# Editing a minibinder against gluconate 2-dehydrogenase subunit 3

Let's begin with the surface our binder covers: a stretch of helices and neighbouring loops on gluconate 2-dehydrogenase subunit 3, from Bacillaceae.

Here is the target sequence: MVTSSMSCKWPYTTQMNFMAVVDALIPSSVIMFNCGCTVQHGGLSLSIWEYLLMSLDSLPVPLTEETSQLLDLSAFYLYKKRYPLSFFIYHTHTSKALFSTLSRKDRLRAIELLENLKVPLDILPVPYKNNPSLLQIMIDSLYQLTFFGYYSEWYGYGETRLNSPAFRYLRTYPVSWTYTGYPGPSFGYRDFRGFLLKMEDLKQE

And here is our starting minibinder, 82 residues long: SKEERREFVKEVIEVVENNPEAEDLIDKLKERIKESKDAGNQAKAFFYSLLLFMVKSEASGGKLKEFQPLMVAWNKDYLARN

Predicted structure:
């Protein structure tokens, strides 16, 4: 998937995978009112995948590509587990952007495989290789970064958002602030918590 | 270990709740990053570095007080579920 908002700063397939994560965590939704309905913007509409990529690039050792590979490995093992006949269509665990081909629900299931250490740890890219603590903290971090970016001024910075913080200028009102009035648990947070409960039920079954 | 992860999440909640001013939180996070590196705890150093990014990104806009409750709620929900 290619959009006019794609950055030249990161590989296309890496951007697709982070867009796919954000789309699964904070999808767009329909909100009903007494007088009608409206579409609540999801994280994809607010360019939150760039927030994730910028945060991972800010580390002393950038981890954008390694995390994208991690997501693709989760998709590979989800396909292997759930669709053995169709596994031959996807021949390699190194296929780029494989994670982005999953449905929203399957993306979250694939992430759960990583979170629950249900993939071989010895084949993970460095620094995740045989490092379950770092893996699990990265998964938690993807969740937190997505929510924090969504409710921040990120989208409001428009084209200046990729600059250093001193050179970011608000171009528009951050639209997420209209949905919940910032200081409380948001609609997105409640939906995210509901997802975690559903994944827990599937694991126990 | 699950106990080690739970104790770390409690640490994170404490750091955020006890340092409501951006300058103090940034200083505390830098201290925790150094301590984690000195102890060889790569995962803690990594997580505190991402928190530092989030705090620095919002501190220039003056929005940290608006986002601290969400950060705390997220980590408290983790403790309740694990």

Every structure and outcome I describe is computed by a prediction model, and real binding may differ.

## Trial 1: Phe46Val

Phe46Val yields a binder predicted to grip less firmly than the start, our current lead. The edit shrinks a side chain on the binder's third helix, but neither design can be placed reliably on the target, so contacts offer no explanation.

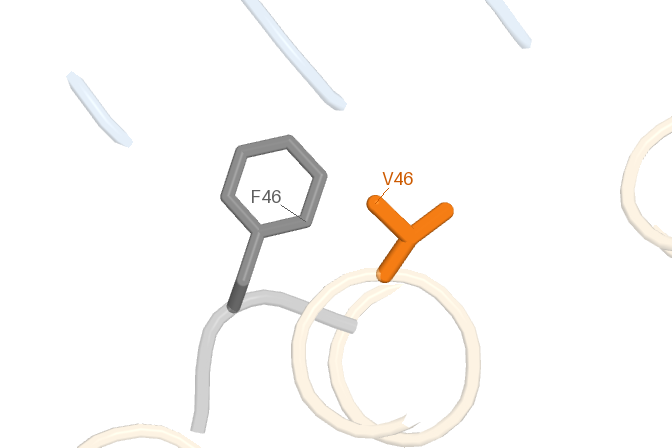
Phe46Val, with the old binder overlaid on the new pose, the old side chain gray and the new orange; target residues, blue elsewhere, are too distant to draw. These views use one predicted model apiece and draw its polar contacts as dashes; the text counts only contacts that most of the models share.

## Trial 2: Leu50Ser

For Leu50Ser, the prediction is a looser binder than the current lead. Serine gives up hydrophobic bulk on helix 3, which may matter, though the placement remains uncertain.

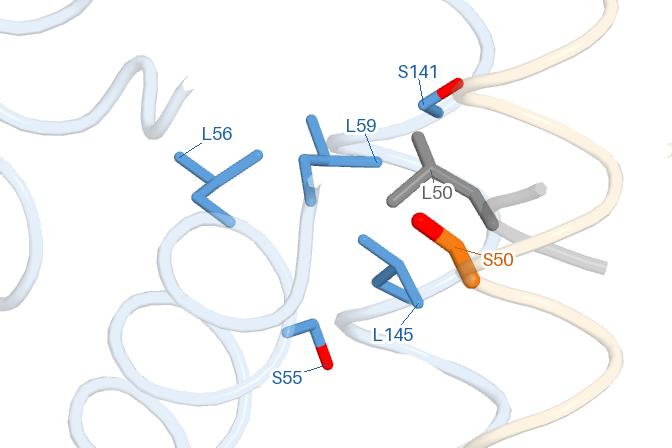
Leu50Ser, with target Ser55, Leu56, Leu59, Ser141 and Leu145.

## Trial 3: Phe53Asn

When Phe53Asn enters the current lead, predicted binding weakens. An aromatic ring becomes a small polar amide, again without a trustworthy pose to interpret.

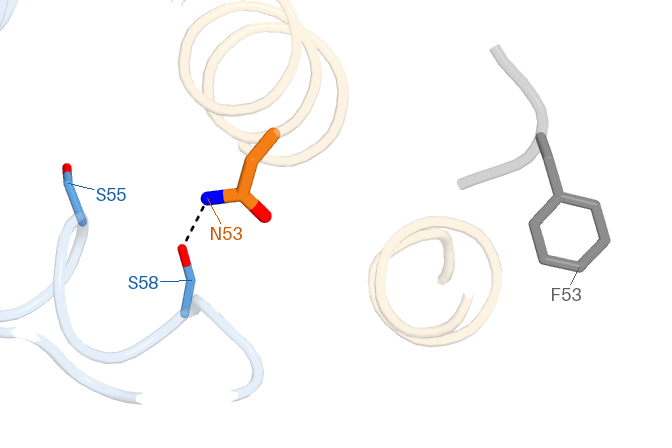
Phe53Asn, overlaid on the new pose, with target Ser55 and Ser58.

## Trial 4: Gln42Ser, Phe47Asn and Phe53Tyr

Gln42Ser, Phe47Asn and Phe53Tyr yield a binder expected to hold less firmly than the current lead. Helix 3 has a side chain shortened, a ring removed and another ring given a hydroxyl. We cannot separate their effects or trust the pose, and we keep the start.

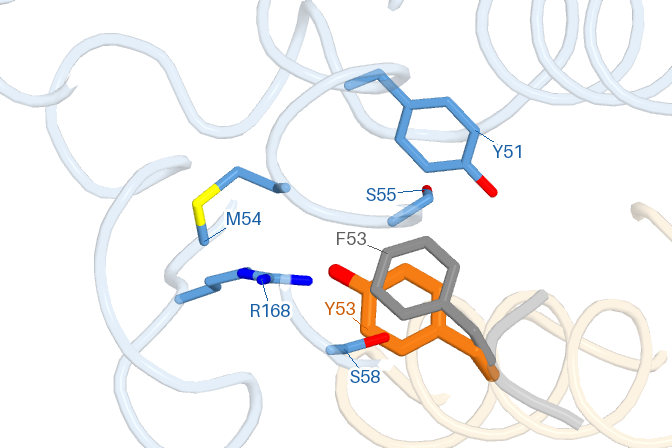
Phe53Tyr, with target Tyr51, Met54, Ser55, Ser58 and Arg168.

## Trial 5: Phe46Val, Ser57Gln and Ser60Ala

With Phe46Val, Ser57Gln and Ser60Ala, the prediction is a far tighter binder, which becomes the current lead. We now have a credible pose. The binder's Val46 nestles against the target's hydrophobic Leu59 and Leu134, its Gln57 hydrogen-bonds to target Arg168, and its Ala60 grazes target Pro165.

Valine suits those leucines, and glutamine reaches farther than serine. But remember that Phe46Val alone fared worse, so the credit belongs to the combination.

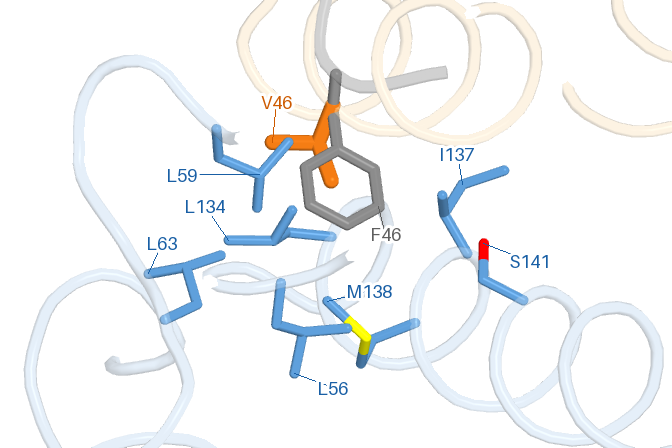
Phe46Val, with target residues including Leu59, Leu134 and Ile137.

## Trial 6: Tyr78Trp

When Tyr78Trp is introduced, predicted binding improves, and we carry it forward in the current lead. On helix 4, the old and new rings both just brush target Asp140, so the local contacts don't explain the gain. Elsewhere, binder Ala60 settles against target Pro165 while binder Leu50 leaves target Met138, perhaps reflecting a subtle change of fit.

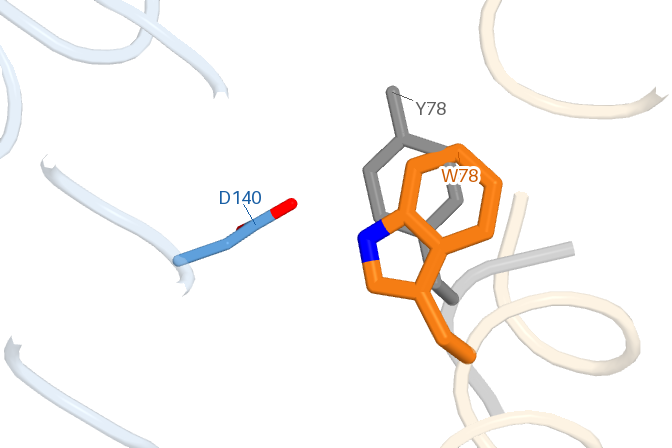
Tyr78Trp, with target Asp140.

## Trial 7: Lys63Glu

Lys63Glu yields a binder predicted to grip less firmly than the current lead. The lysine, on helix 4, lies against target Glu153 and Pro185 and forms a salt bridge with Glu153. Glutamate keeps no lasting contact, plausibly because like charges repel. New packing between binder Met54 and target Tyr51 apparently fails to compensate.

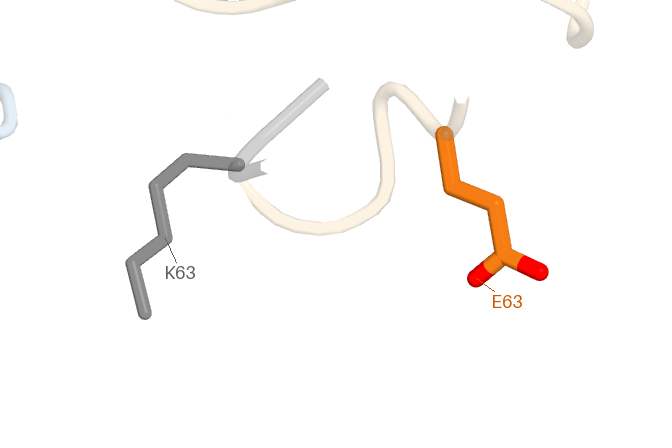
Lys63Glu, overlaid on the new pose, with no target residue near enough to draw.

## Trial 8: Arg81Glu

For Arg81Glu, we expect a looser binder than the current lead. Near the end of helix 4, arginine skims target Glu200, whereas glutamate rests against target Tyr189. Losing a favourable charge near Glu200 may cost more than that packing returns.

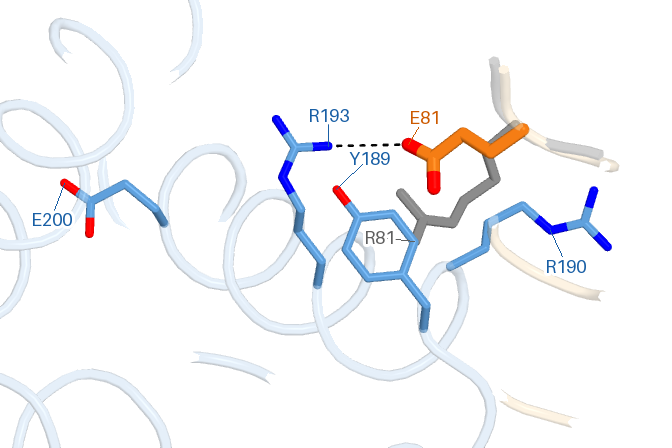
Arg81Glu, with target Tyr189, Arg190, Arg193 and Glu200.

## Trial 9: Asn75Lys

When Asn75Lys enters the current lead, modelled binding weakens. The asparagine on helix 4 only grazes target Gln144; lysine hydrogen-bonds to it and forms a salt bridge with target Asp140. Those attractive contacts don't explain the result. Binder Ala60 does lose its packing against target Pro165, so a local gain may come at a distant cost.

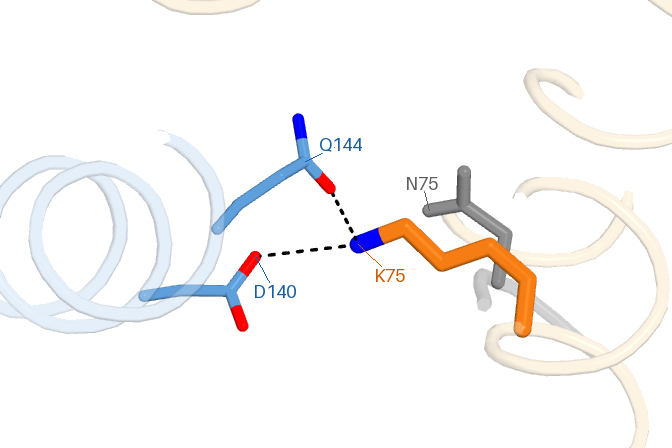
Asn75Lys, with target Asp140 and Gln144.

## Trial 10: Ala43Tyr, Ser49Phe and Lys63Tyr

Ala43Tyr, Ser49Phe and Lys63Tyr yield a binder predicted to hold far less firmly. In the current lead, Ala43 tucks against target Ser133, Leu134 and Ile137, Ser49 brushes target Leu59 and Pro60, and Lys63 pairs with target Glu153. With aromatic rings at these positions, no reliable pose remains. Crowding and the lost charge are both plausible causes.

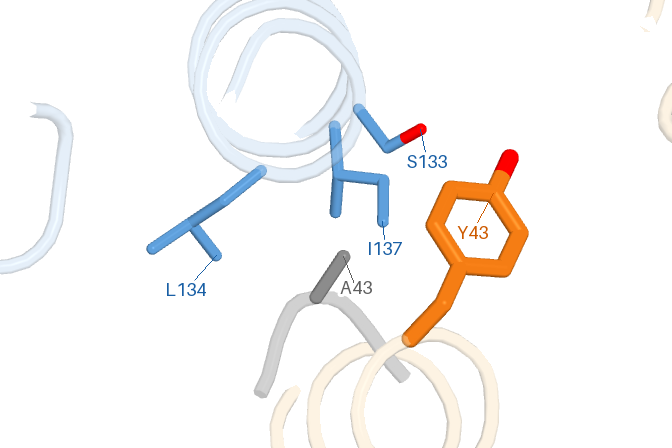
Ala43Tyr, with target Ser133, Leu134 and Ile137.

## Trial 11: Phe53Gln, Lys63Ile and Trp74Ser

With Phe53Gln, Lys63Ile and Trp74Ser, the prediction is a far looser binder. Consider what the current lead has here. Its Phe53 lies against target Tyr51, Met54 and Ser55, and its Trp74 spreads across target Tyr143, Gln144, Phe147, Phe148 and Leu196. Without those rings and the lysine's charge, the binder cannot be placed with confidence. Any of these losses could contribute.

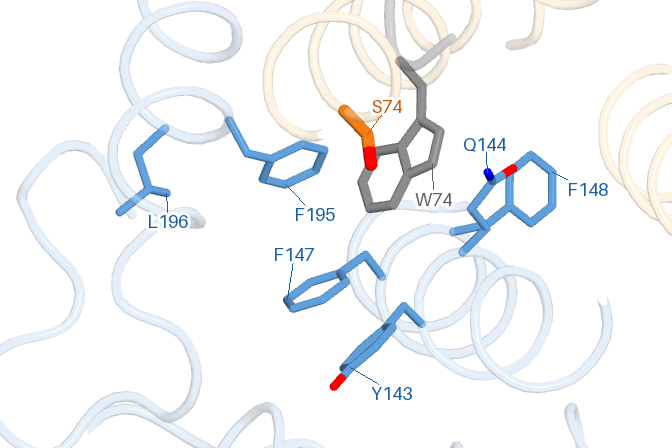
Trp74Ser, with target residues including Tyr143, Phe147, Phe148 and Leu196.

## Trial 12: Gln57Ala, Pro69Ile and Ala73Asn

When Gln57Ala, Pro69Ile and Ala73Asn enter the current lead, predicted binding weakens. Binder residue 57 trades its hydrogen bond to target Arg168 for glancing contact with target Tyr51 and Tyr157. On helix 4, Ile69 grazes target Pro185, where proline had no regular partner, and residue 73 moves its light contact from target Arg193 to the loop spanning Pro185 to Gly188.

Binder Val46 and Trp74 also gain packing, but perhaps too little to replace the hydrogen bond.

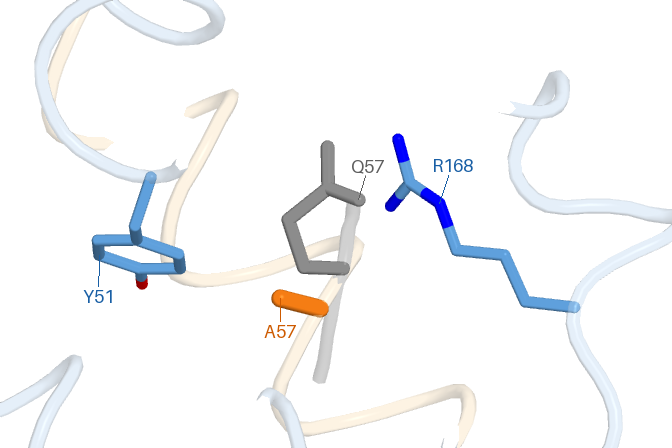
Gln57Ala, with target Tyr51 and Arg168.

## Trial 13: Ala43Lys

Ala43Lys yields a binder expected to grip far less firmly than the current lead. Lysine keeps alanine's contacts with target Leu134 and Ile137 but loses Ser133. The binder shifts, and its Trp74 comes away from target Phe147. I infer that this spot on helix 3 has little room, which also fits the variant carrying tyrosine here.

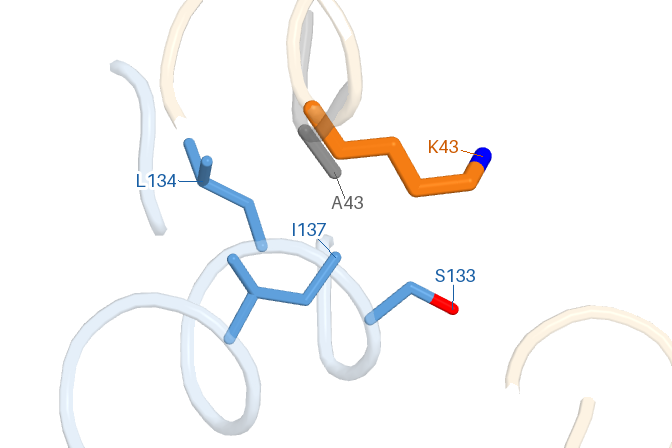
Ala43Lys, with target Ser133, Leu134 and Ile137.

## Trial 14: Leu50Met, Gln57Met and Glu66Asp

For Leu50Met, Gln57Met and Glu66Asp, the computed result is far looser binding than the current lead's. Binder Leu50 sits among target Ser55, Leu56, Leu59 and Leu145; methionine meets only Ser141 and Leu145. Binder Met57 loses the hydrogen bond to target Arg168, and the acid at 66 slides from around target Ser186 toward Tyr182, touching lightly in both cases.

The whole binder moves, losing the salt bridge from its Arg5 to target Asp140 and some aromatic packing from helix 4. We can't blame any single edit.

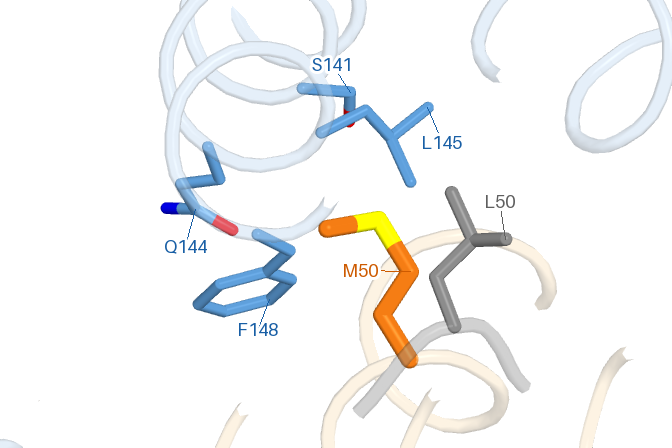
Leu50Met, overlaid on the new pose, with target Ser141, Gln144, Leu145 and Phe148.

## Trial 15: Phe47Ile, Met54Leu and Phe67Leu

When Phe47Ile, Met54Leu and Phe67Leu enter the current lead, predicted binding weakens sharply. Binder residues 47 and 67 still meet target Ile137 and Phe148, respectively. But where binder Met54 spans target Gln144, Leu145 and Phe148, leucine reaches only Phe148. The pose changes, and binder Ala43, Lys63 and Trp74 all lose some packing. Every replacement is hydrophobic, so shape probably matters too.

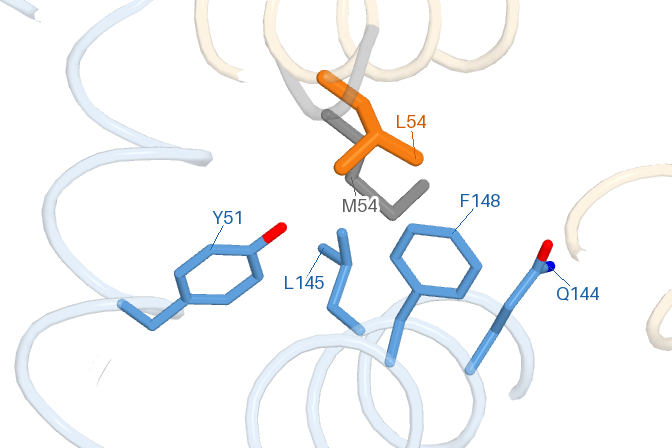
Met54Leu, with target Tyr51, Gln144, Leu145 and Phe148.

## Trial 16: Phe53Val, Glu58Asn and Lys63Arg

Phe53Val, Glu58Asn and Lys63Arg yield a binder predicted to hold far less firmly than the current lead. Valine keeps target Ser55 but loses the ring's contacts with target Tyr51 and Met54. Binder residue 58 still skims target Ser152, and now Tyr51 too. Arginine lies against target Glu153 and Trp177 without lysine's salt bridge, so keeping a charge need not keep a pairing.

Binder Arg5, Val46 and Gln57 also lose interactions, suggesting a widespread disturbance.

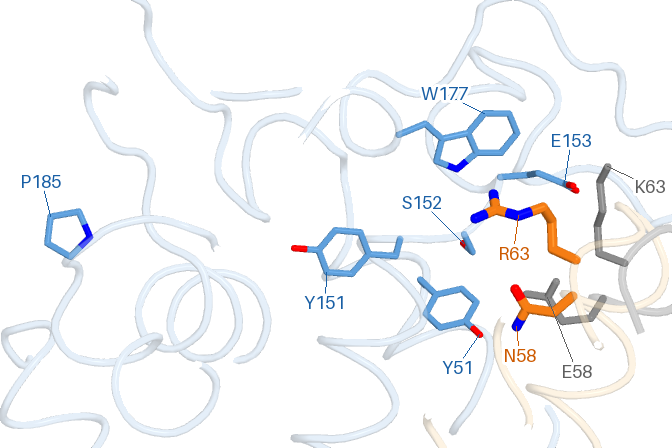
Lys63Arg and Glu58Asn, with target residues including Tyr51, Ser152, Glu153 and Trp177.

## Trial 17: Arg5Glu

For Arg5Glu, the prediction is a far looser binder than the current lead. Arginine reaches from helix 1 to form a salt bridge with target Asp140. Glutamate finds no stable partner, and the binder repositions. Since this edit comes alone, it suggests that charge here helps set the pose, though we can't separate lost attraction from added repulsion.

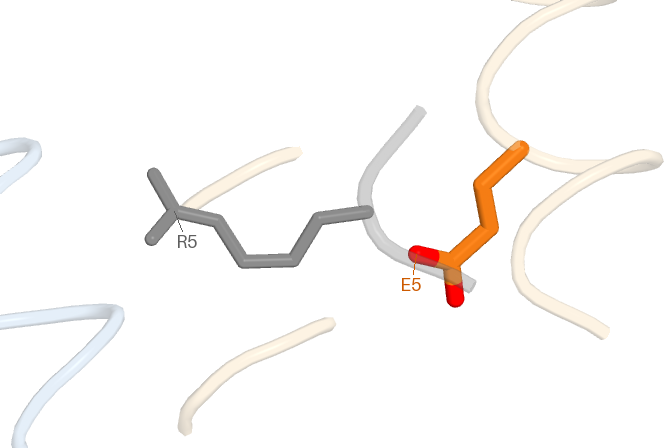
Arg5Glu, overlaid on the new pose, with no target residue within drawing range.

## Trial 18: Met54Gln, Gln57Ala and Asp77Glu

When Met54Gln, Gln57Ala and Asp77Glu enter the current lead, modelled binding weakens greatly. Binder Gln54 hydrogen-bonds to target Gln144 and keeps Leu145, but gives up methionine's contact with Phe148. Binder Ala57 merely brushes target Tyr157 and Arg168, without the hydrogen bond, and residue 77 loses its faint touch on target Leu197. The new polar bond seemingly cannot offset these combined losses.

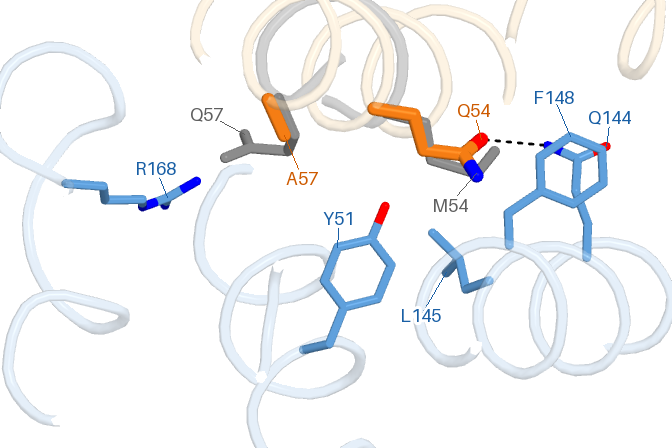
Met54Gln and Gln57Ala, with target Tyr51, Gln144, Leu145, Phe148 and Arg168.

## What this target wants from a binder

Our best design is the one from trial 6, carrying Phe46Val, Ser57Gln, Ser60Ala and Tyr78Trp. It is predicted to bind far better than the start, with a confidently modelled interface.

Here is its sequence: SKEERREFVKEVIEVVENNPEAEDLIDKLKERIKESKDAGNQAKAVFYSLLLFMVKQEAAGGKLKEFQPLMVAWNKDWLARN

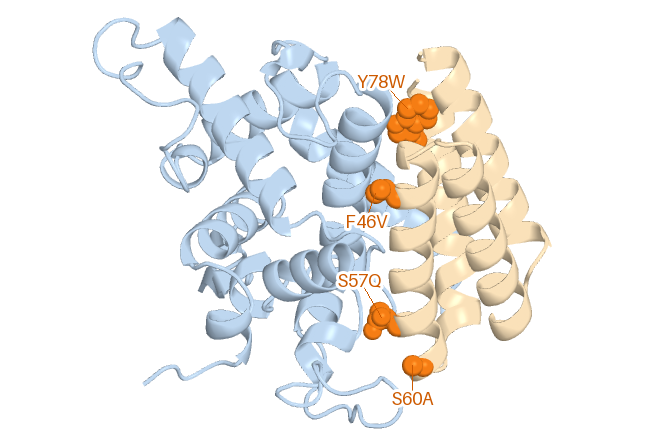
The final complex, with the target pale blue, the binder pale orange and side chains that differ from the start as orange spheres.

So what should you take away? The predictions favor a closely fitted hydrophobic face on binder helices 3 and 4. That means a small Ala43, aliphatic Val46 and Leu50 against the target's leucines, a flexible Met54, and aromatic rings at 47, 53, 67 and 74. Many of these were changed only in groups, so their individual importance is less certain. Tryptophan is preferred to tyrosine at 78, for reasons the contacts leave open.

Around that face, the predictions favor matched polar partners: binder Arg5 with target Asp140, binder Lys63 with target Glu153 and, more tentatively, binder Gln57 with target Arg168. They argue against acids at binder positions 5, 63 and 81, lysine at 75, bulk at 43, and trimming the rings that lie against the target. And they caution against adding a contact in one place at the expense of the fit elsewhere.